# Interface mutations in a nanobody designed against TssJ

The starting design was a nanobody modelled against TssJ, a type VI secretion system lipoprotein from an unclassified Variovorax.

Target sequence: MTTVAVSLTAGPDANPDARGRASPLTVRVYALKSPGPFEGADFFSLFEKDQATLGAELVQREEVLLRPGESKKLDFNLPPDAKAIGVMAAFRDLDRARWREVRPVTTGKAQSLDVLLGARQMRIDAK

Starting design: DVQLVESGGGLVQPGGSLRLSCAASESIAGVYLMAWYRQGPGEQRELVAVITRGRKTYYADSVKGRFTISRDNAKNMVYLLMSNLRPEDTAVYYCNRDFETPWGQGTQVTVSS

This is the structural model for those sequences.
């Protein structure tokens, strides 16, 4: 059993629209047996058909909508074959966005991840 | 509100071609994403193609190599050129911008032998 606490925070400038206004951002967090299919998929394969795209690698899926400046927490209680957490965010400016990140998970250890979502990028800090 | 009006659908034989048009009531030059979706009978709406502001394109696997999305920012038009059409391409096709609602009426494409 592996416990992972994921804190998601959208900055005040998150996900600007074409007029430069920060906007709500859809964020998905995946618990995965391995990161390969997640890392290899294009954005729209994941966004539109993530269960089919991830297939047997998908252990658990959570989706939240974050308004600019908002934080939410997700708690995962995972089987031992879950080896990674993958995070994607549906940034409007996909040409420039860094919309995907993955971090390994140590089986049997309690872990925390802080996901920071800015204008066009995310960053995951492990505790 | 921006209005998007789809046109160019019709009845076509398998192997045929159609070009769908999407006319926007406001400038699309700054719009990050323009897309075509389709919905077949009894099906959920599915993504067909996307073109970004930088003109990078994405296609559903079912249409790769057969469909081409393009945008003409000067005319406020988005196009979907459909080639080598198959019966499973039969659907109402919808244009969309930046993941936003509402949806328009769409344009019917019917591929029938």
């Amino acid at each position: 059993m592996t416990t992972v606490a994921v804190s998601l925070t959208a900055g005040p400038d998150a996900n600007p629209d074409a007029r430069g206004r920060a906007s709500p951002l859809t964020v998905r967090v995946y618990a995965l047996k391995s990161p390969g299919p997640f890392e290899g998929a294009d954005f729209f394969s994941l966004f539109e058909k993530d269960q089919a795209t991830l297939g047997a690698e998908l252990v658990q899926r959570e989706e939240v909508l974050l308004r600019p400046g908002e934080s939410k927490k997700l708690d995962f209680n995972l089987p031992p074959d879950a080896k990674a957490i993958g995070v994607m965010a549906a940034f409007r400016d996909l040409d420039r966005a860094r919309w995907r990140e993955v971090r390994p998970v140590t089986t049997g250890k309690a872990q925390s991840l802080d996901v920071l979502l800015g204008a066009r990028q995310m960053r995951i800090d492990a505790k | 509100d921006v209005q998007l009006v789809e046109s160019g659908g019709g009845l076509v034989q398998p192997g045929g071609s159609l070009r769908l048009s999407c006319a926007a009531s406001e400038s699309i030059a700054g719009v990050y994403l323009m897309a075509w979706y389709r919905q077949g009978p009894g099906e959920q709406r599915e993504l067909v193609a996307v073109i970004t502001r930088g003109r990078k394109t994405y296609y559903a696997d079912s249409v790769k190599g057969r469909f081409t999305i393009s945008r003409d920012n000067a005319k406020n038009m988005v196009y979907l050129l459909m080639s080598n059409l198959r019966p499973e391409d039969t659907a109402v096709y919808y244009c969309n911008r930046d993941f936003e609602t509402p949806w328009g009426q769409g344009t019917q494409v019917t591929v029938s032998s």

Numbering is sequential along each chain and follows no antibody scheme. All structures, and all judgements of whether binding rose, fell or held, were computed rather than measured.

The binder sat across target loops and an adjacent helical patch. Its Leu47, Val50, Tyr58 and Phe99 surrounded target Phe44 in that patch. In CDR1, Tyr32 and Leu33 rested on the loops. CDR2 residues Thr52 and Gly54 hydrogen-bonded to target Asp95, while CDR3 residues Asp98 and Glu100 formed salt bridges with target Arg92. Each variant was built on, and compared with, the running best.

## 1. V50I, G54S, E100Q

Binder Val50 touched target Phe44, the Gly54 backbone bonded to Asp95, and Glu100 paired with Arg92. In this variant, the predicted bond with the target was weaker than in the running best. No reliable placement emerged; crowding at Phe44 or the lost charge may have contributed.

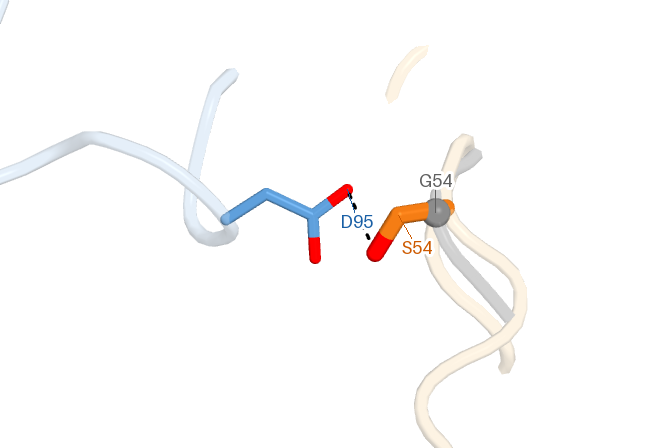
G54S beside target Asp95, with the old residue gray, the new one orange and the target blue. Dashes in these pictures mark polar contacts in a single prediction; the text goes by what most predictions agree on, which may be fewer bonds.

## 2. V50F, E100D

These mutations enlarged binder Val50, against target Phe44, and shortened Glu100, a partner of target Arg92. The model indicated a greatly weakened interface and gave no dependable pose. A ring may not fit at position 50, and aspartate has less reach than glutamate.

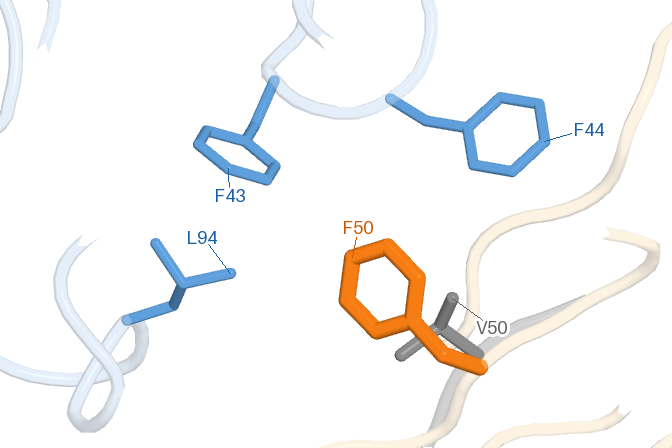
V50F with target Phe43, Phe44 and Leu94.

## 3. R53K, G54N

Binder Arg53 grazed target Asp95, to which Gly54 bonded through its backbone. The binder's predicted hold was essentially unchanged, and the starting design was kept. Lys53 remained peripheral. Asn54 preserved the backbone bond and added another hydrogen bond to Asp95, without evident benefit.

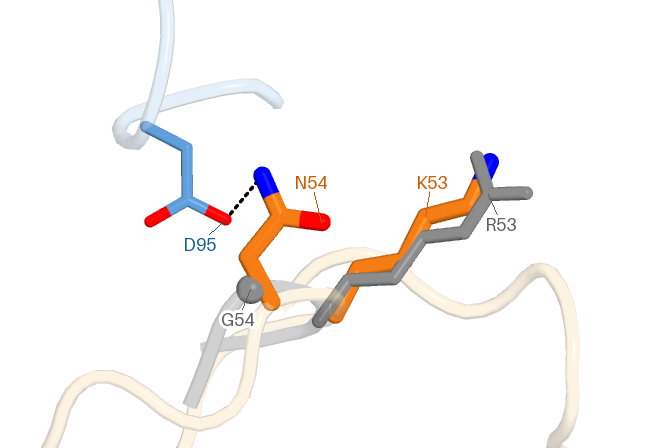
G54N and R53K near target Asp95.

## 4. Y32T, L33M

Binder Tyr32 lay against target Asp17, Ala18, Arg92 and Asp93 and hydrogen-bonded to Arg120; Leu33 touched Leu94. The computed bond was far weaker than in the running best. The binder's position became uncertain, perhaps because small, branched threonine could not cover the surface the ring had spanned.

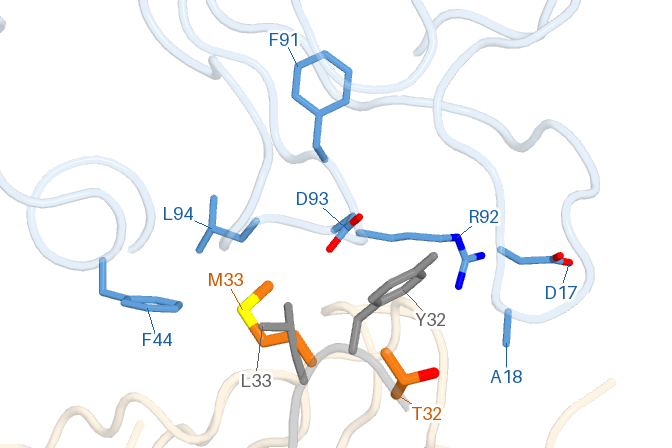
Y32T and L33M with target Asp17, Ala18, Phe44 and Phe91 through Leu94.

## 5. Y32K, L33K, D98Y

Lysines replaced binder Tyr32 and Leu33 on the target loops, and tyrosine replaced Asp98, a partner of target Arg92. The model predicted a much weaker interface, with no trustworthy pose. Adding positive charges near Arg92 while removing an acid was plausibly repulsive.

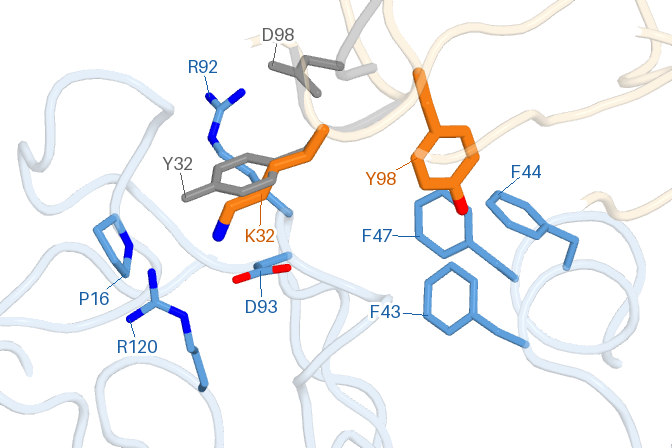
D98Y and Y32K overlaid on the earlier design's pose, near target Phe44, Arg92, Asp93 and Arg120.

## 6. Y32H, F99L

Binder Tyr32 spanned the target loops, and Phe99 contacted target Phe44 and Phe47. The predicted hold was stronger, and this variant became the running best. His32 retained Asp17, Arg92 and Asp93 but released Ala18 and Arg120. Leu99 kept both phenylalanines, and binder Glu26 gained a salt bridge to target Arg19. The smaller side chains may have let the binder settle better, although neither was tested alone.

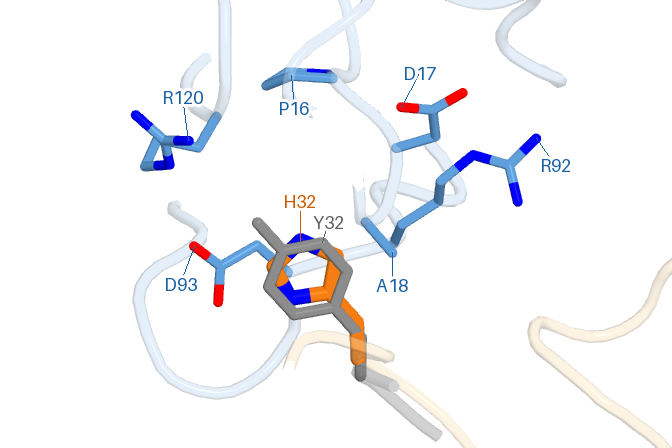
Y32H with target Asp17, Ala18, Arg92, Asp93 and Arg120.

## 7. G30F, L33Y, G54S

Binder Gly30 skimmed target Ala18, Leu33 touched Leu94, and Gly54 bonded to Asp95. The modelled bond was weaker than in the running best. Phe30 gained little, and Ser54 added a hydrogen bond to Asp95. Tyr33 reached target Phe44 while binder Leu99 lost it, suggesting competition for the same space.

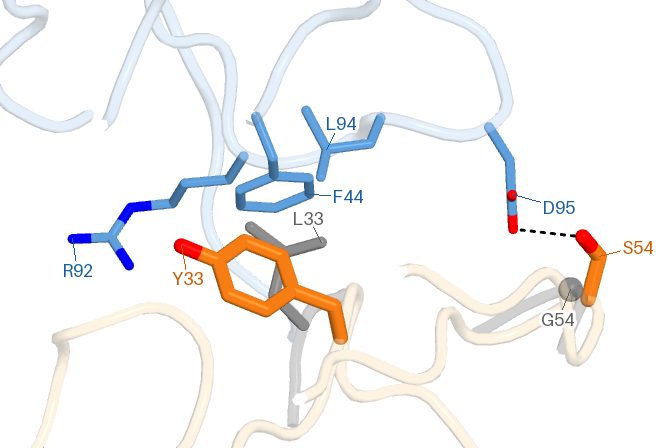
L33Y and G54S with target Phe44, Arg92, Leu94 and Asp95.

## 8. G54M, Y58V, R97K

Binder Gly54 bonded to target Asp95, Tyr58 leaned on Phe44, and Arg97 brushed Ala18. According to the model, the mutations weakened the interface considerably. Met54 touched Asp95 without the backbone bond, and neither Val58 nor Lys97 kept a lasting contact. Those losses apparently outweighed a new contact between binder Tyr37 and target Glu48.

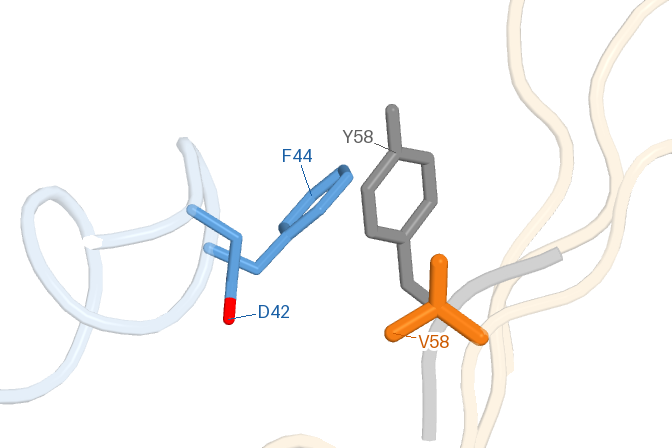
Y58V with target Asp42 and Phe44.

## 9. G30I, H32N

Binder Gly30 lay just within reach of target Ala18, and His32 covered Asp17, Arg92 and Asp93. The expected hold was weaker. Ile30 met Ala18 more fully, but Asn32 lost Asp17, and binder Asp98 lost its salt bridge to target Arg92, a likely cost.

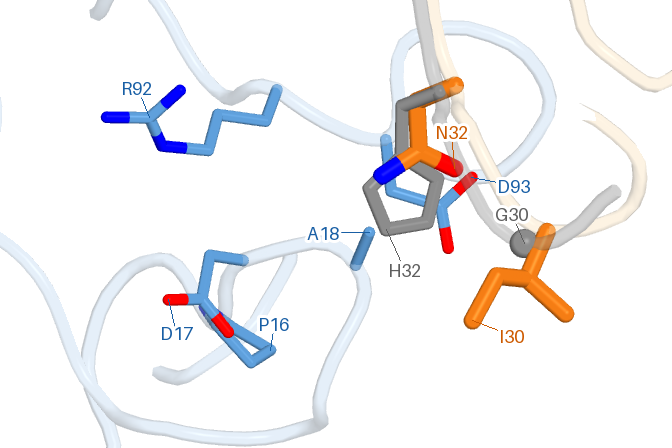
H32N and G30I with target Asp17, Ala18, Arg92 and Asp93.

## 10. T52Q, Y58N

Binder Thr52 hydrogen-bonded to target Asp95, and Tyr58 flanked Phe44. The predicted bond was far weaker than in the running best, and the pose was unresolved. Glutamine may have overshot Asp95, while asparagine offered Phe44 little nonpolar surface.

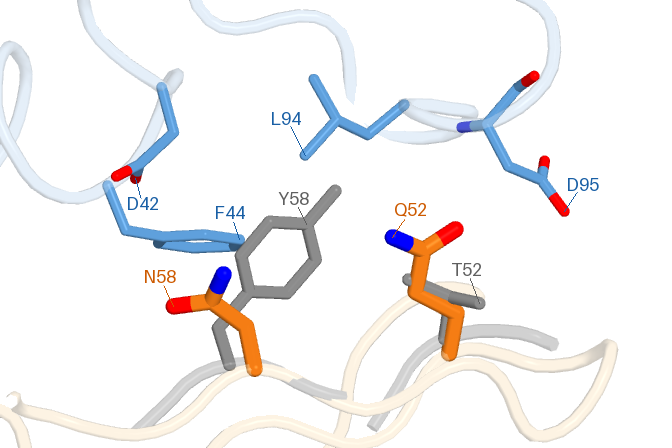
Y58N and T52Q with target Asp42, Phe44, Leu94 and Asp95.

## 11. D98N, E100R

Binder Asp98 and Glu100 both formed salt bridges with target Arg92. The model indicated that the mutations severely weakened the interface, and it found no convincing placement. Neutralizing one acid and reversing the other probably turned attraction into repulsion.

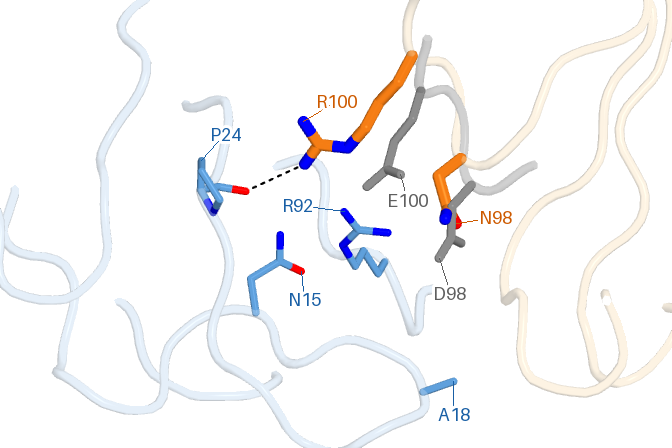
E100R and D98N with target Asn15, Ala18, Pro24 and Arg92.

## 12. Y58N, D98A, E100T

Small neutral residues replaced binder Tyr58, beside target Phe44, and both acids paired with Arg92. The computed hold was much weaker, with no settled pose. Removing support at two separate sites probably left too little to anchor the binder.

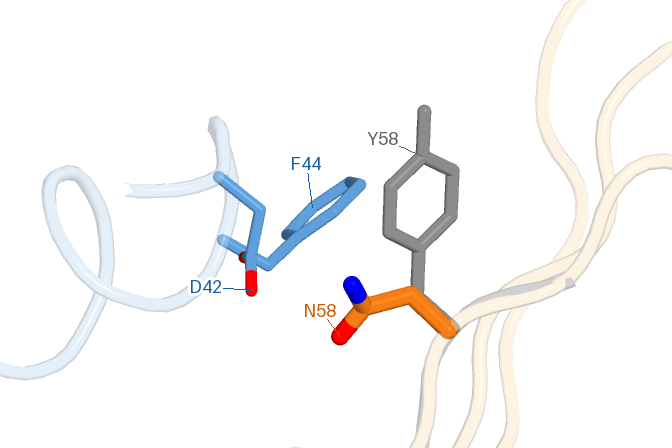
Y58N overlaid on the earlier design's pose, with target Asp42 and Phe44.

## 13. H32Y, L99F, T101E

Two mutations restored starting residues at binder His32, on the target loops, and Leu99, against target Phe44 and Phe47. The third replaced Thr101, which had no persistent contact. The predicted bond was far weaker than in the running best. Tyr32 regained its original contacts, Phe99 touched only Phe44, and Glu101 engaged nothing. These contacts did not readily explain so large a decline.

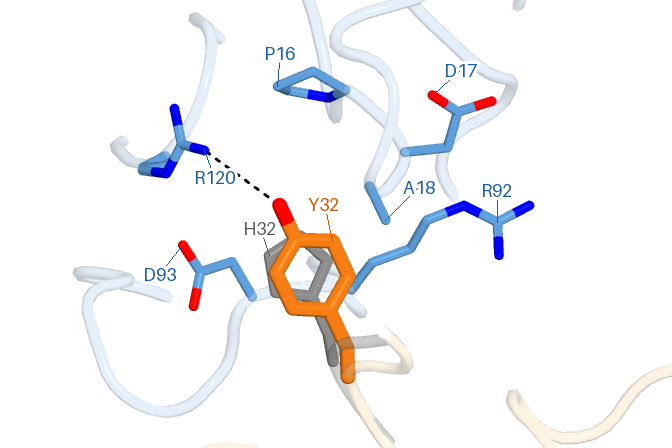
H32Y with target Asp17, Ala18, Arg92, Asp93 and Arg120.

## 14. R53K, Y58F

Binder Arg53 lay at the fringe of target Asp95, and Tyr58 contacted Phe44. The model predicted a strengthened interface, making this variant the running best. Lys53 stayed marginal, while Phe58 touched target Asp42 as well as Phe44. The ring may have seated better, but its effect was not isolated.

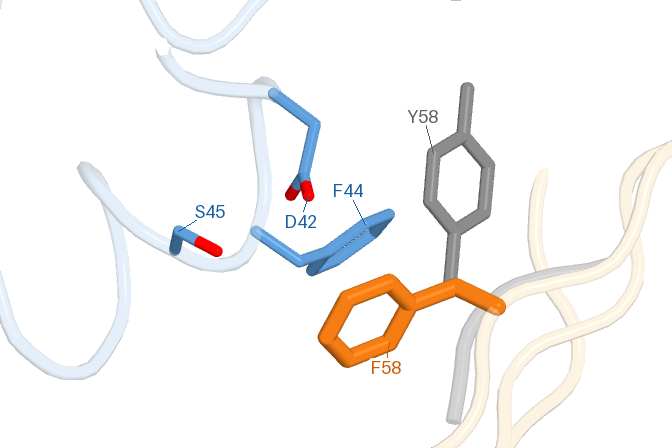
Y58F with target Asp42, Phe44 and Ser45.

## 15. H32Y, F58Y

Tyrosine returned at binder His32, then touching target Arg92 and Asp93, and at Phe58, against Asp42 and Phe44. The predicted hold was about the same, and the running best stood. Tyr32 added Asp17 and a hydrogen bond to Arg120, while Tyr58 kept both contacts. Either ring therefore seemed tolerable at each position, cautioning against crediting earlier gains to these sites alone.

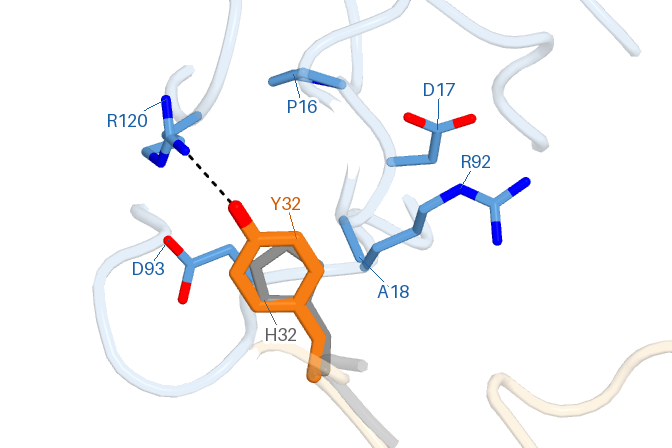
H32Y shown against target Asp17, Arg92, Asp93 and Arg120.

## 16. E26L, F58I

Binder Glu26 paired with target Arg19, and Phe58 covered Asp42 and Phe44. The modelled bond was weaker than in the running best. Leu26 could form no salt bridge, Ile58 retained only Phe44, and binder Leu33 slipped off Phe44. Both lost charge pairing and reduced packing probably mattered.

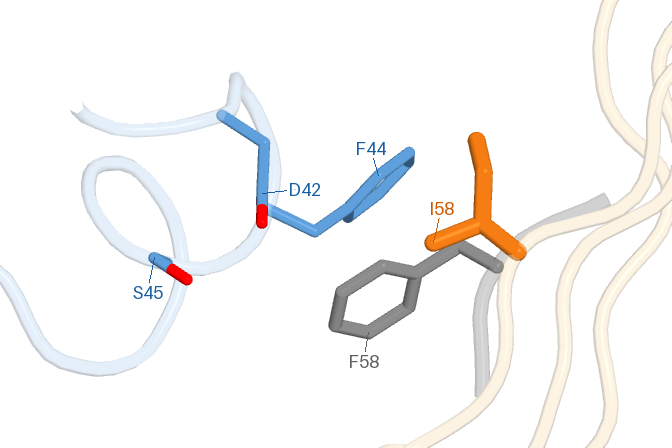
F58I beside target Asp42, Phe44 and Ser45.

## 17. L33N, K56R

Binder Leu33 by now touched target Phe44 and Leu94, and Lys56 grazed Asp95. The model left the interface about as strong as before, and neither mutation was retained. Asn33 hydrogen-bonded to the target Arg92 backbone, and Arg56 formed a salt bridge with Asp95. These polar gains may have just offset the lost hydrophobic contacts.

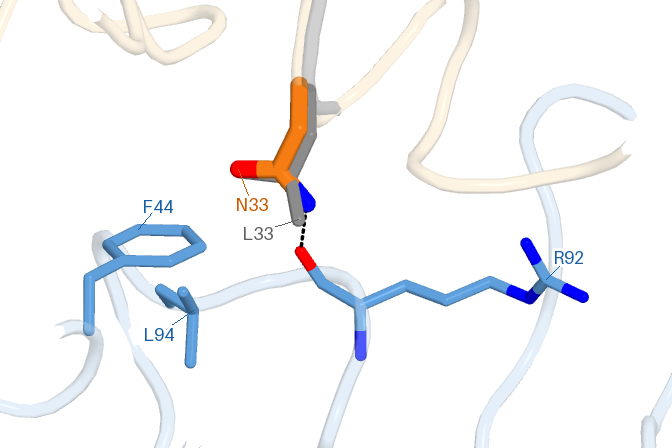
L33N with target Phe44, Arg92 and Leu94.

## 18. L33N, E100Y, T101G

Binder Leu33 contacted target Phe44 and Leu94, Glu100 paired with Arg92, and Thr101 had no stable partner. The predicted hold was stronger, and all three mutations were carried forward. Tyr100 lay against target Thr26, Ala90 and Arg92, hydrogen-bonding to the backbone of the first two. Asn33 bonded to the Arg92 backbone and kept Leu94, while Gly101 made no steady contact. Binder Asp98 added a backbone hydrogen bond to Arg92, and Leu99 reached target Phe43. This network plausibly outweighed the lost salt bridge, perhaps aided by glycine's flexibility, though the contributions were not separated.

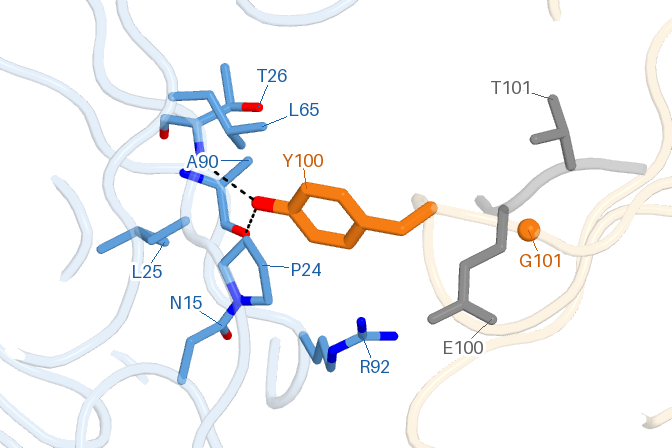
E100Y and T101G with target Pro24, Leu25, Thr26, Ala90 and Arg92.

## What the target favored

Variant 18 was the overall best, carrying Y32H, L33N, R53K, Y58F, F99L, E100Y and T101G. Its interface was modelled with confidence and predicted to be far stronger than the starting one.

Final design: DVQLVESGGGLVQPGGSLRLSCAASESIAGVHNMAWYRQGPGEQRELVAVITKGRKTFYADSVKGRFTISRDNAKNMVYLLMSNLRPEDTAVYYCNRDLYGPWGQGTQVTVSS

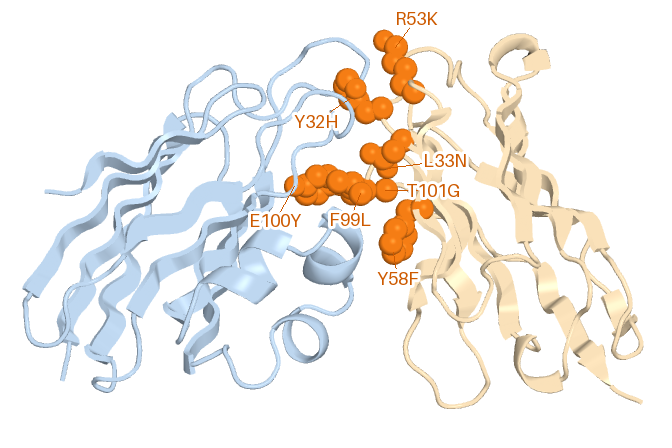
The final complex, with the target pale blue, the binder pale orange and side chains differing from the start as orange spheres.

The predictions favored a close-fitting hydrophobic rim around target Phe44: binder Leu47, compact Val50, an aromatic ring at 58 and leucine at 99. Around target Arg92, they favored an acid at binder position 98, histidine or tyrosine at 32, and leucine or asparagine at 33. At 100, the best design used a tyrosine that both packed and bonded to target backbone. Polar anchors completed the site, with binder Thr52 and the Gly54 backbone meeting target Asp95, Glu26 meeting Arg19, and Tyr37 meeting Glu48.

The predictions disfavored variants that enlarged binder position 50, removed the ring at 32 or 58, replaced Asp98, or added positive charge near target Arg92. Extra bonds to target Asp95 brought no clear gain. Because mutations were always combined, these preferences remained inferences.